Design review of a nanobody against a PilZ domain-containing protein

The target was a PilZ domain-containing protein from Alphaproteobacteria, possibly one domain of a longer chain. The binder was a nanobody of 122 residues.

Target sequence: MAGGAQLSVTDMRRSTRHPVDYPVIGEHRDRGDLRLHVCNISAHGFMVDEVPELARGDRVIIRLPIVGRIEAYCIWTTDDRAGFQFERIIRVDQFEDMIRELQPNPRLRRRS

Starting nanobody sequence: QVQLQESGGGLVQAGGSLRLSCAASGSLGSLHINGWYRQAPGKEREFVATIDTDGDTVYADSVKGRFTISRDNAKNTVYLQMNSLKPEDTAVYYCAVIVFSDAGYRDSTEYWGQGTQVTVSS

The predicted pose of the binder on its target:
């Protein structure tokens, strides 16, 4: 893996994206509450796939399990998707707990 | 694979200015978003600014009006011009890039630099 061995955060590649099915209310300054559907999430941000008419620079506050209320900035849009970056990176321990709450049928392994 | 290298950090008096650089090696592809984050001691790493391939920018409220992100495509380098610096801006500054496949933003990889220290003295 040429060059990749020098990245200090290299393990945050595609494998750190977590598919989720999370409908949430996004509080928007000008448009009031927006119904959003978060379809994947990382410690840095999330993507929505049911979002009409968002623009780059738009800000929403959403509520996440464990993390609570967090603000995010829209950094890209397409006709039917938008990407957001959180105002801060979610701590690893909180992120792991949050993902456990957000993913359907957590993949817990019981030991007998 | 993408490698990012920050430079331009240092010690500066309050009210001063610094310009950070983030040089990328490797291919970023046609669709990517460059950004800057920072982490002060004892605090979480926080968003500062992004710039997309069209040159459109987003800033955190805490830096809006004082910081400017820009890109030089010929040098494959992103800059953060930091003006009117305050002691609260003291942090390690990290550059990052989100690289997307051409398939409509559905698949992405995030790369991070090692960080550069900015210290603002009062």
């Amino acid at each position: 893996m040429a060059g990749g061995a020098q990245l200090s955060v290299t393990d945050m590649r595609r494998s750190t994206r977590h598919p989720v099915d999370y409908p949430v209310i996004g509080e928007h300054r000008d448009r009031g509450d927006l119904r959003l559907h978060v379809c994947n999430i990382s410690a840095h941000g999330f993507m929505v796939d049911e979002v009409p008419e968002l623009a780059r620079g738009d800000r929403v506050i959403i509520r996440l399990p464990i993390v609570g209320r967090i603000e995010a900035y829209c950094i890209w849009t397409t006709d039917d998707r938008a990407g957001f970056q959180f105002e801060r990176i979610i701590r690893v321990d909180q992120f792991e707990d949050m993902i456990r709450e957000l993913q359907p049928n957590p993949r817990l392994r019981r030991r007998s | 694979q993408v490698q990012l290298q920050e430079s331009g950090g240092g010690l500066v008096q309050a009210g001063g200015s610094l310009r950070l650089s983030c040089a990328a090696s490797g291919s970023l592809g046609s669709l990517h978003i460059n950004g800057w984050y920072r982490q002060a001691p004892g605090k979480e790493r926080e968003f500062v600014a992004t710039i997309d391939t069209d040159g459109d920018t987003v800033y955190a409220d805490s830096v809006k009006g004082r910081f400017t992100i820009s890109r030089d495509n010929a040098k494959n380098t992103v800059y953060l011009q930091m003006n009117s610096l305050k002691p609260e801006d003291t942090a390690v500054y990290y550059c990052a890039v989100i690289v997307f496949s051409d398939a409509g933003y559905r698949d992405s990889t995030e790369y991070w630099g090692q960080g550069t220290q900015v210290t603002v003295s009062s």

The site spanned a strand surface carrying the target's Tyr73, Ile75, Trp76 and Gln85, along with nearby Ser15, His44 and Ile89 and an arginine-rich border that included Arg17, Arg56, Arg59, Arg81 and Arg88. Numbering is sequential along each chain and follows no antibody scheme.

All structures and binding outcomes here were computed, and none was measured. Each variant was made from the best design so far, the incumbent, and compared with it.

The predicted binding outlook for I33F was negative. In CDR1, the binder's Ile33 packed on the target's Ile75 and Trp76. Phenylalanine kept both contacts, but the binder's Val58 lost its packing on the target's Arg56. The larger ring may have disturbed the fit nearby.

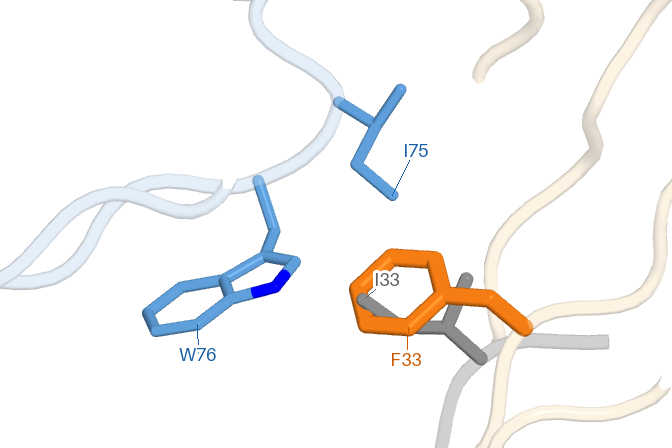
I33F beside the target's Ile75 and Trp76, with the old side chain in gray, the new one in orange and target residues in blue. Throughout, dashed lines are the polar contacts of just the one model drawn; the discussion ignores those that don't recur across predictions.

Taken on its own, Y105A appeared to disfavor binding in the prediction. The binder's Tyr105, in CDR3, had lain against the target's Trp76 and Thr78. With alanine, the complex could not be modelled confidently. A methyl group was probably too small to cover that surface.

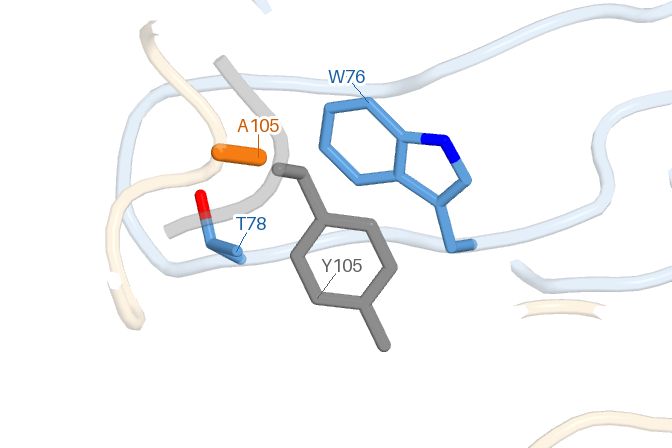
Y105A with the target's Trp76 and Thr78.

With Y59T/Y111F, the binder was predicted to perform like the incumbent. Its CDR2 position 59 only grazed the target's Tyr73, before and after. In CDR3, Tyr111 had packed on the target's Arg13, which phenylalanine merely brushed. Neither tyrosine seemed essential, and the starting design stayed in place.

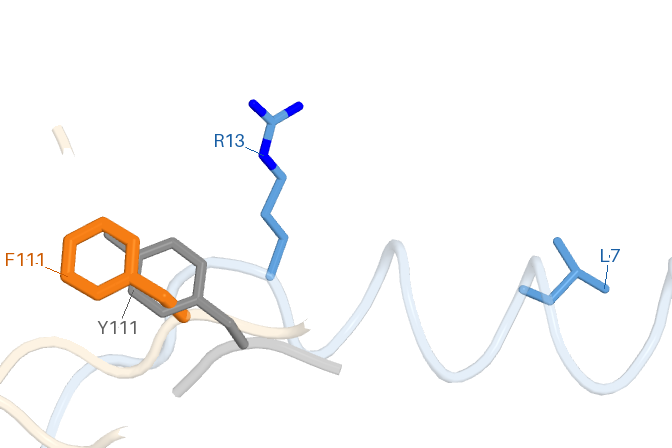
Y111F with the target's Leu7 and Arg13.

D107Q was worth a look because it left predicted binding about the same. Neither side chain at this CDR3 position held a steady target contact, which likely explained why the lost charge mattered little. The edit was not kept.

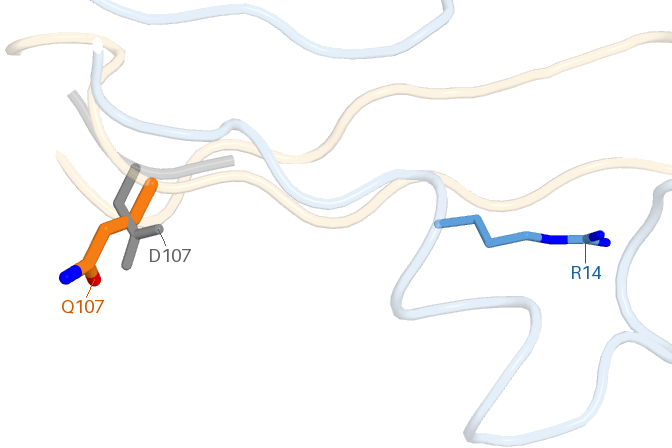
D107Q with the target's Arg14.

For V58Y, the computed outlook was strongly negative. The binder's Val58, in CDR2, nestled among the target's Arg56, Gly57, Tyr73 and Ile75. Tyrosine yielded no reliable binding arrangement, suggesting that a space suited to a compact, branched side chain could not take an aromatic ring.

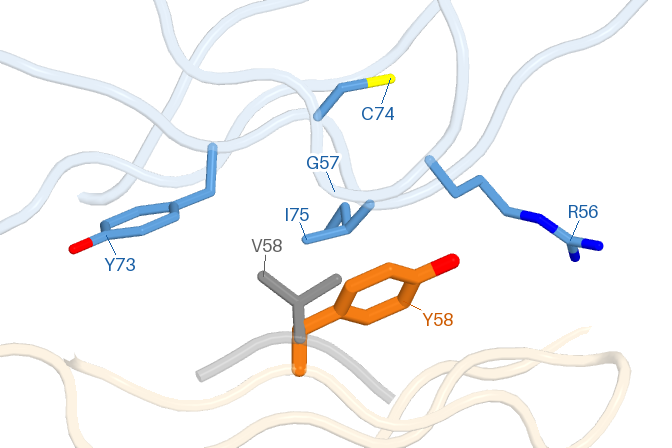
V58Y with the target's Arg56, Gly57, Tyr73, Cys74 and Ile75.

Taken together, L31M/Y105R appeared to favor binding in the model, and this variant became the incumbent. The binder's CDR1 position 31 had no steady target contact with either residue. Arg105 retained the packing on the target's Trp76, though not on Thr78. Arginine can lay its long chain and flat, charged tip against an indole ring, a plausible benefit here, but the pairing left the credit unassigned.

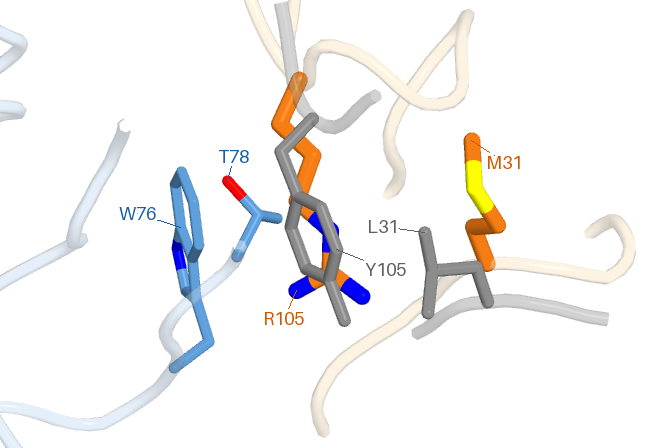
The Y105R/L31M variant with the target's Trp76 and Thr78.

Carrying I98S/A103R, both in CDR3, the binder was predicted to underperform the incumbent. Ile98 had packed on the target's Gln85, whereas serine made only glancing contact with Gln85 and His44. Position 103 never engaged the target steadily. Lost nonpolar packing was a possible cause, as was extra positive charge near an arginine-rich site.

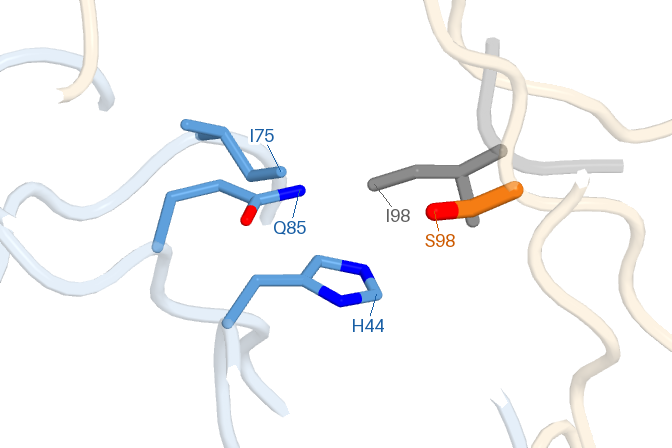
I98S with the target's His44, Ile75 and Gln85.

Y111P drew attention because it severely impaired predicted binding. In this incumbent the binder's Tyr111 rested on the target's Arg14, and with proline no dependable placement emerged. Since phenylalanine had been tolerated in an earlier pair, the trouble probably lay in losing the aromatic ring or in proline constraining the backbone at the end of CDR3.

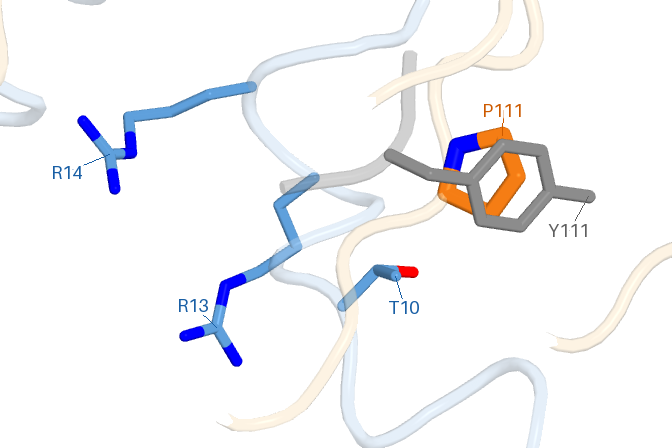
Y111P with the target's Thr10, Arg13 and Arg14.

The modelled outlook for D56S was positive, and the edit was carried forward. The binder's Asp56, in CDR2, had packed on the target's Arg56 and formed a salt bridge with it. Serine kept the packing, while the binder's Asp54 gained a salt bridge to that arginine and Asp52 packed against it. Removing one of three clustered carboxylates may have let the others engage it better, even though the binder's Arg105 now lay near the same positive charge.

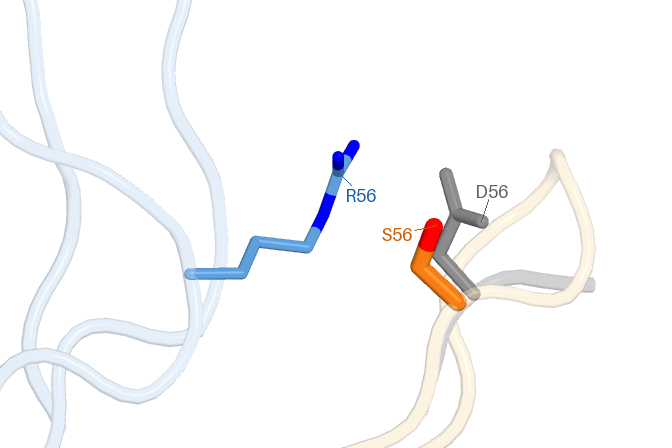
D56S with the target's Arg56.

On its own, D54E appeared to weaken predicted binding. The binder's Asp54 had bridged to the target's Arg56, but glutamate found no steady partner, and the binder's Asp52 stopped packing on the arginine. With charge unchanged, the extra methylene presumably put the carboxylate in the wrong place.

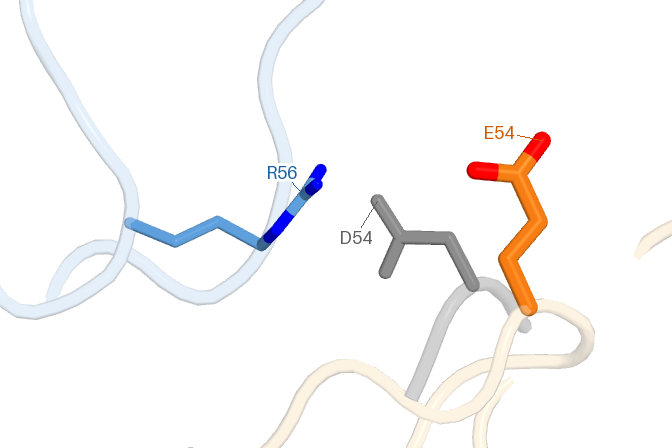
D54E with the target's Arg56.

With F100L/R105G, the binder fell far below the incumbent in the prediction. In CDR3, leucine still packed on the target's Trp76 as Phe100 had. Gly105 gave up arginine's contacts with the target's Trp76 and Thr78, only skimming Met47 and Arg81, and the binder shifted. Thinner coverage of the tryptophan and a looser loop were plausible causes, though the edits could not be separated.

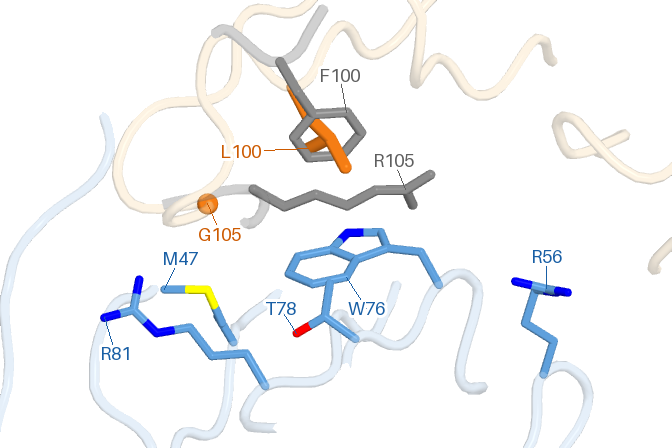
The R105G/F100L variant with the target's Met47, Arg56, Trp76, Thr78 and Arg81.

I33F merited another look on the newer incumbent, where it greatly impaired predicted binding. Phenylalanine again touched the target's Ile75 and Trp76, but the binder's Phe47 and Thr50 both lost their packing on Ile75. In both backgrounds, the ring seemed to keep its own contacts at the expense of other residues.

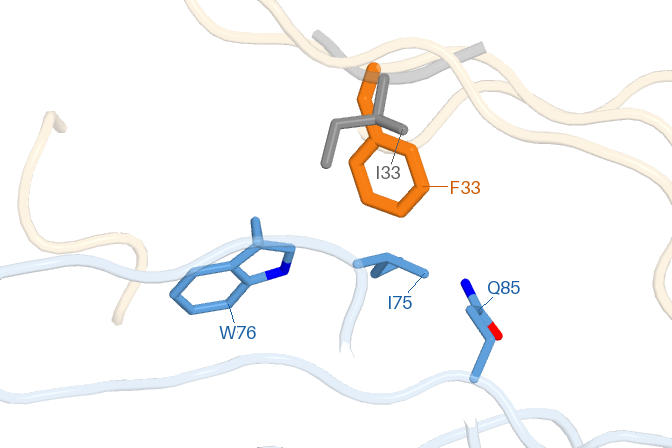
I33F with the target's Ile75, Trp76 and Gln85.

The outlook for V58L was computed to be negative. Leucine kept valine's contacts with the target's Gly57 and Ile75 but lost Arg56 and Tyr73. The binder's framework Phe47 also stopped packing on the target's Ile75 and Glu87. Hydrophobicity alone was apparently insufficient where a longer, differently branched side chain altered the fit.

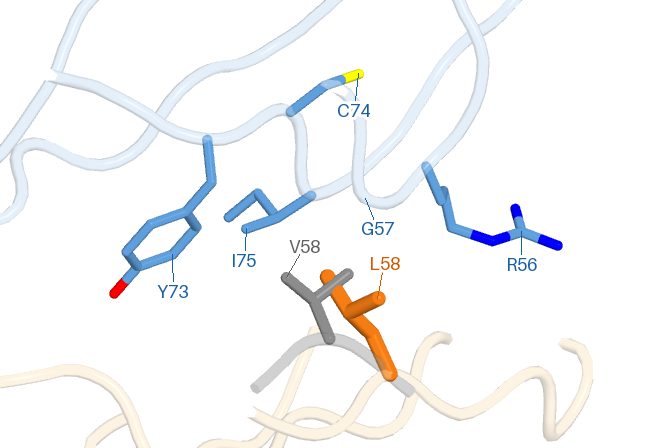
V58L with the target's Arg56, Gly57, Tyr73, Cys74 and Ile75.

Taken alone, S108Y appeared binding-neutral in the model. The binder's Ser108, in CDR3, had only light contact with the target's Arg17, while tyrosine packed on both Arg17 and Met47. The contacts did not explain why this brought no gain, and serine was retained.

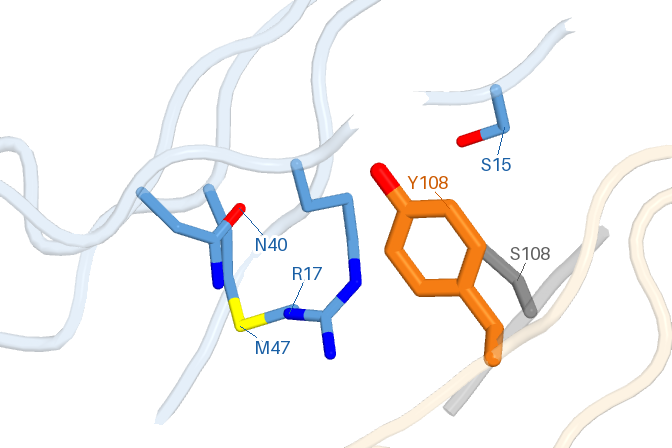
S108Y with the target's Ser15, Arg17, Asn40 and Met47.

With E110M, the binder was predicted to outperform the incumbent and replaced it. Its Glu110, in CDR3, had hydrogen-bonded to the target's Ser15 and His44. Methionine packed on His44 and formed a backbone-to-backbone hydrogen bond with Ser15. The binder shifted, bringing its Ile98 onto His44, Tyr37 onto the target's Ile89 and Asp61 onto Arg59, while a few other contacts lapsed. A flexible nonpolar side chain may have suited the histidine better than a carboxylate, which is costly to strip of water.

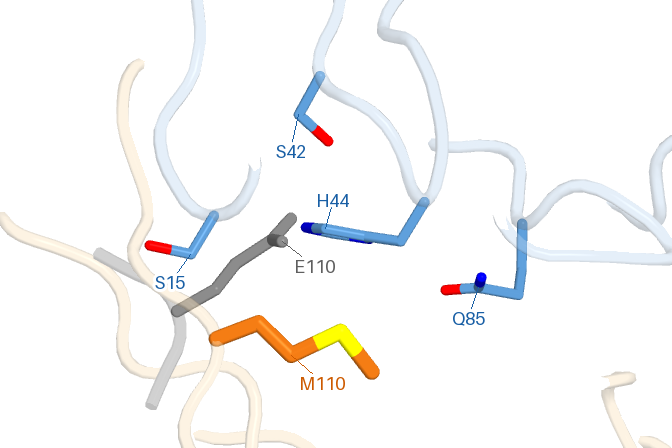
E110M with the target's Ser15, Ser42, His44 and Gln85.

V58S was of interest because it impaired predicted binding. Serine hydrogen-bonded to the backbone of the target's Cys74 and still touched Ile75, but abandoned Arg56, Gly57 and Tyr73. The new bond apparently did not repay the lost packing. Alongside tyrosine and leucine, this pointed to a need for valine's particular size and shape.

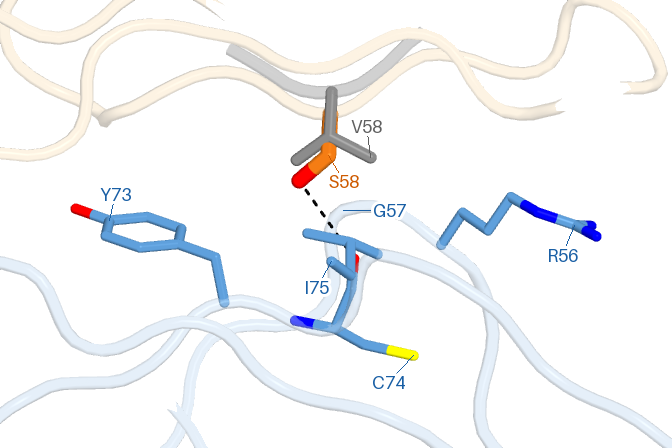
V58S with the target's Arg56, Gly57, Tyr73, Cys74 and Ile75.

For R105F, the predicted outlook was negative. Phenylalanine packed on the target's Trp76 and Thr78 and removed the like-charge approach to Arg56. However, the binder shifted, its Gly104 lost a backbone hydrogen bond to the target's Arg81, and its Tyr37 stopped packing on Gln85. This single edit supported arginine at position 105, perhaps for the way it seated CDR3 against Trp76.

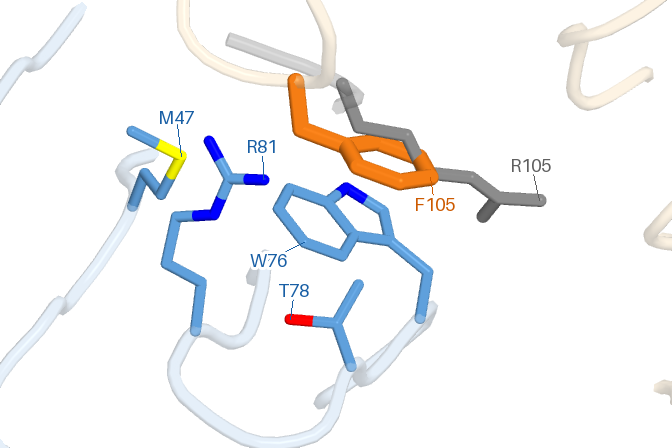
R105F with the target's Met47, Trp76, Thr78 and Arg81.

As a pair, I98G/S108D appeared to disfavor binding strongly in the prediction. Glycine lost the packing of the binder's Ile98 on the target's His44. Asp108 touched the target's Arg17 but lacked the hydrogen bond serine made in this incumbent, and formed no salt bridge. The binder also shifted. Both variants that shortened Ile98 fared poorly, hinting that its bulk mattered, but each carried a second edit.

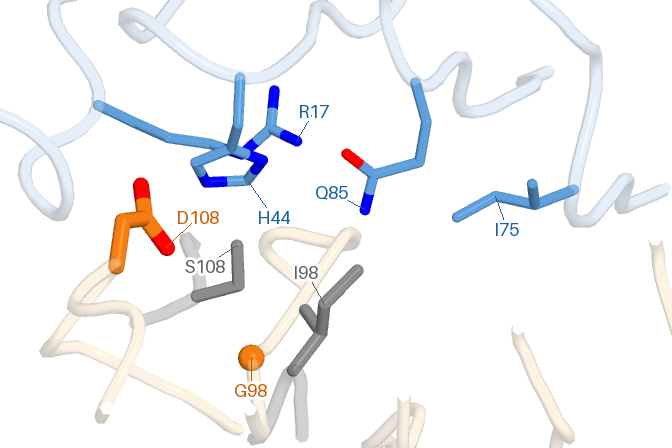
The S108D/I98G variant with the target's Arg17, His44, Ile75 and Gln85.

With R105Y/M110E, the binder was predicted to underperform the incumbent by a wide margin. Both edits restored starting residues. Tyr105 packed on the target's Thr78 but not Trp76. Glu110 kept the backbone bond to the target's Ser15 and the packing on His44, and added hydrogen bonds to both. Yet the binder shifted and lost packing from its Tyr37, Asp61 and Ile98. The result agreed with the single edits favoring Arg105 and Met110, and suggested that added hydrogen bonds could not make up for a poorer overall fit.

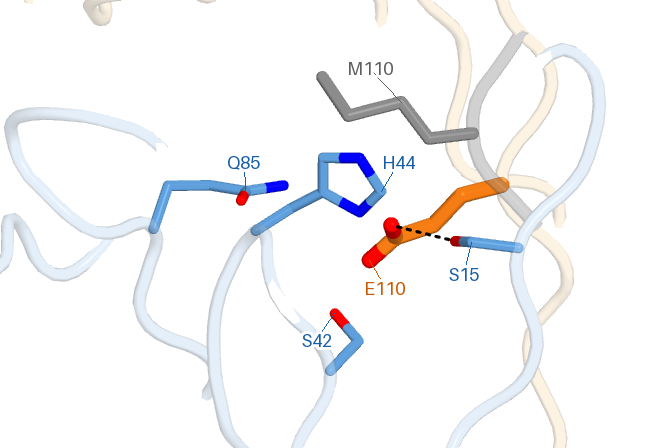
M110E with the target's Ser15, Ser42, His44 and Gln85.

The best design overall carried L31M/D56S/Y105R/E110M. It was predicted to bind far better than the starting nanobody, and its interface was modelled with confidence.

Final nanobody sequence: QVQLQESGGGLVQAGGSLRLSCAASGSLGSMHINGWYRQAPGKEREFVATIDTDGSTVYADSVKGRFTISRDNAKNTVYLQMNSLKPEDTAVYYCAVIVFSDAGRRDSTMYWGQGTQVTVSS

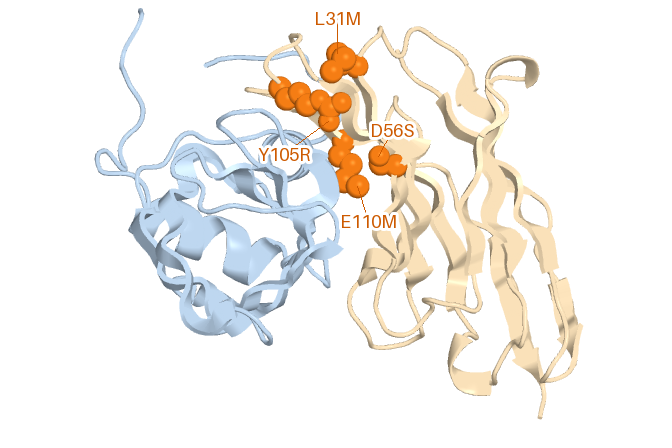
The final complex, with the target in pale blue, the binder in pale orange and side chains that differ from the start as orange spheres.

The predictions favored closely fitted packing over the target's Tyr73, Ile75 and Trp76, with valine at binder position 58, isoleucine at 33, and Phe100 and Arg105 against the tryptophan. At the target's Arg56, they favored short aspartates at binder positions 52 and 54 beside a small, neutral Ser56. At the target's His44, they favored nonpolar contact from Met110 and, less certainly, Ile98. Met31 came along without a steady contact or a demonstrated role.

The binder's framework also carried much of the modelled interface, although no edit tested it. Its Arg45 and Phe47 made backbone hydrogen bonds with the target's Ile89 and Glu87, Tyr37 hydrogen-bonded to Gln85, and Asp61 formed a salt bridge with Arg59.

The predictions argued against phenylalanine at binder position 33, a larger or smaller residue at 58, glutamate at 54 or 110, a tiny or aromatic residue at 105, and proline at 111. The substitutions tried at 59 and 107, like tyrosine at 108, made little difference. Despite the target's many arginines, the predictions favored acidic side chains only where they were well placed, and two of the gains came from replacing one with a neutral residue.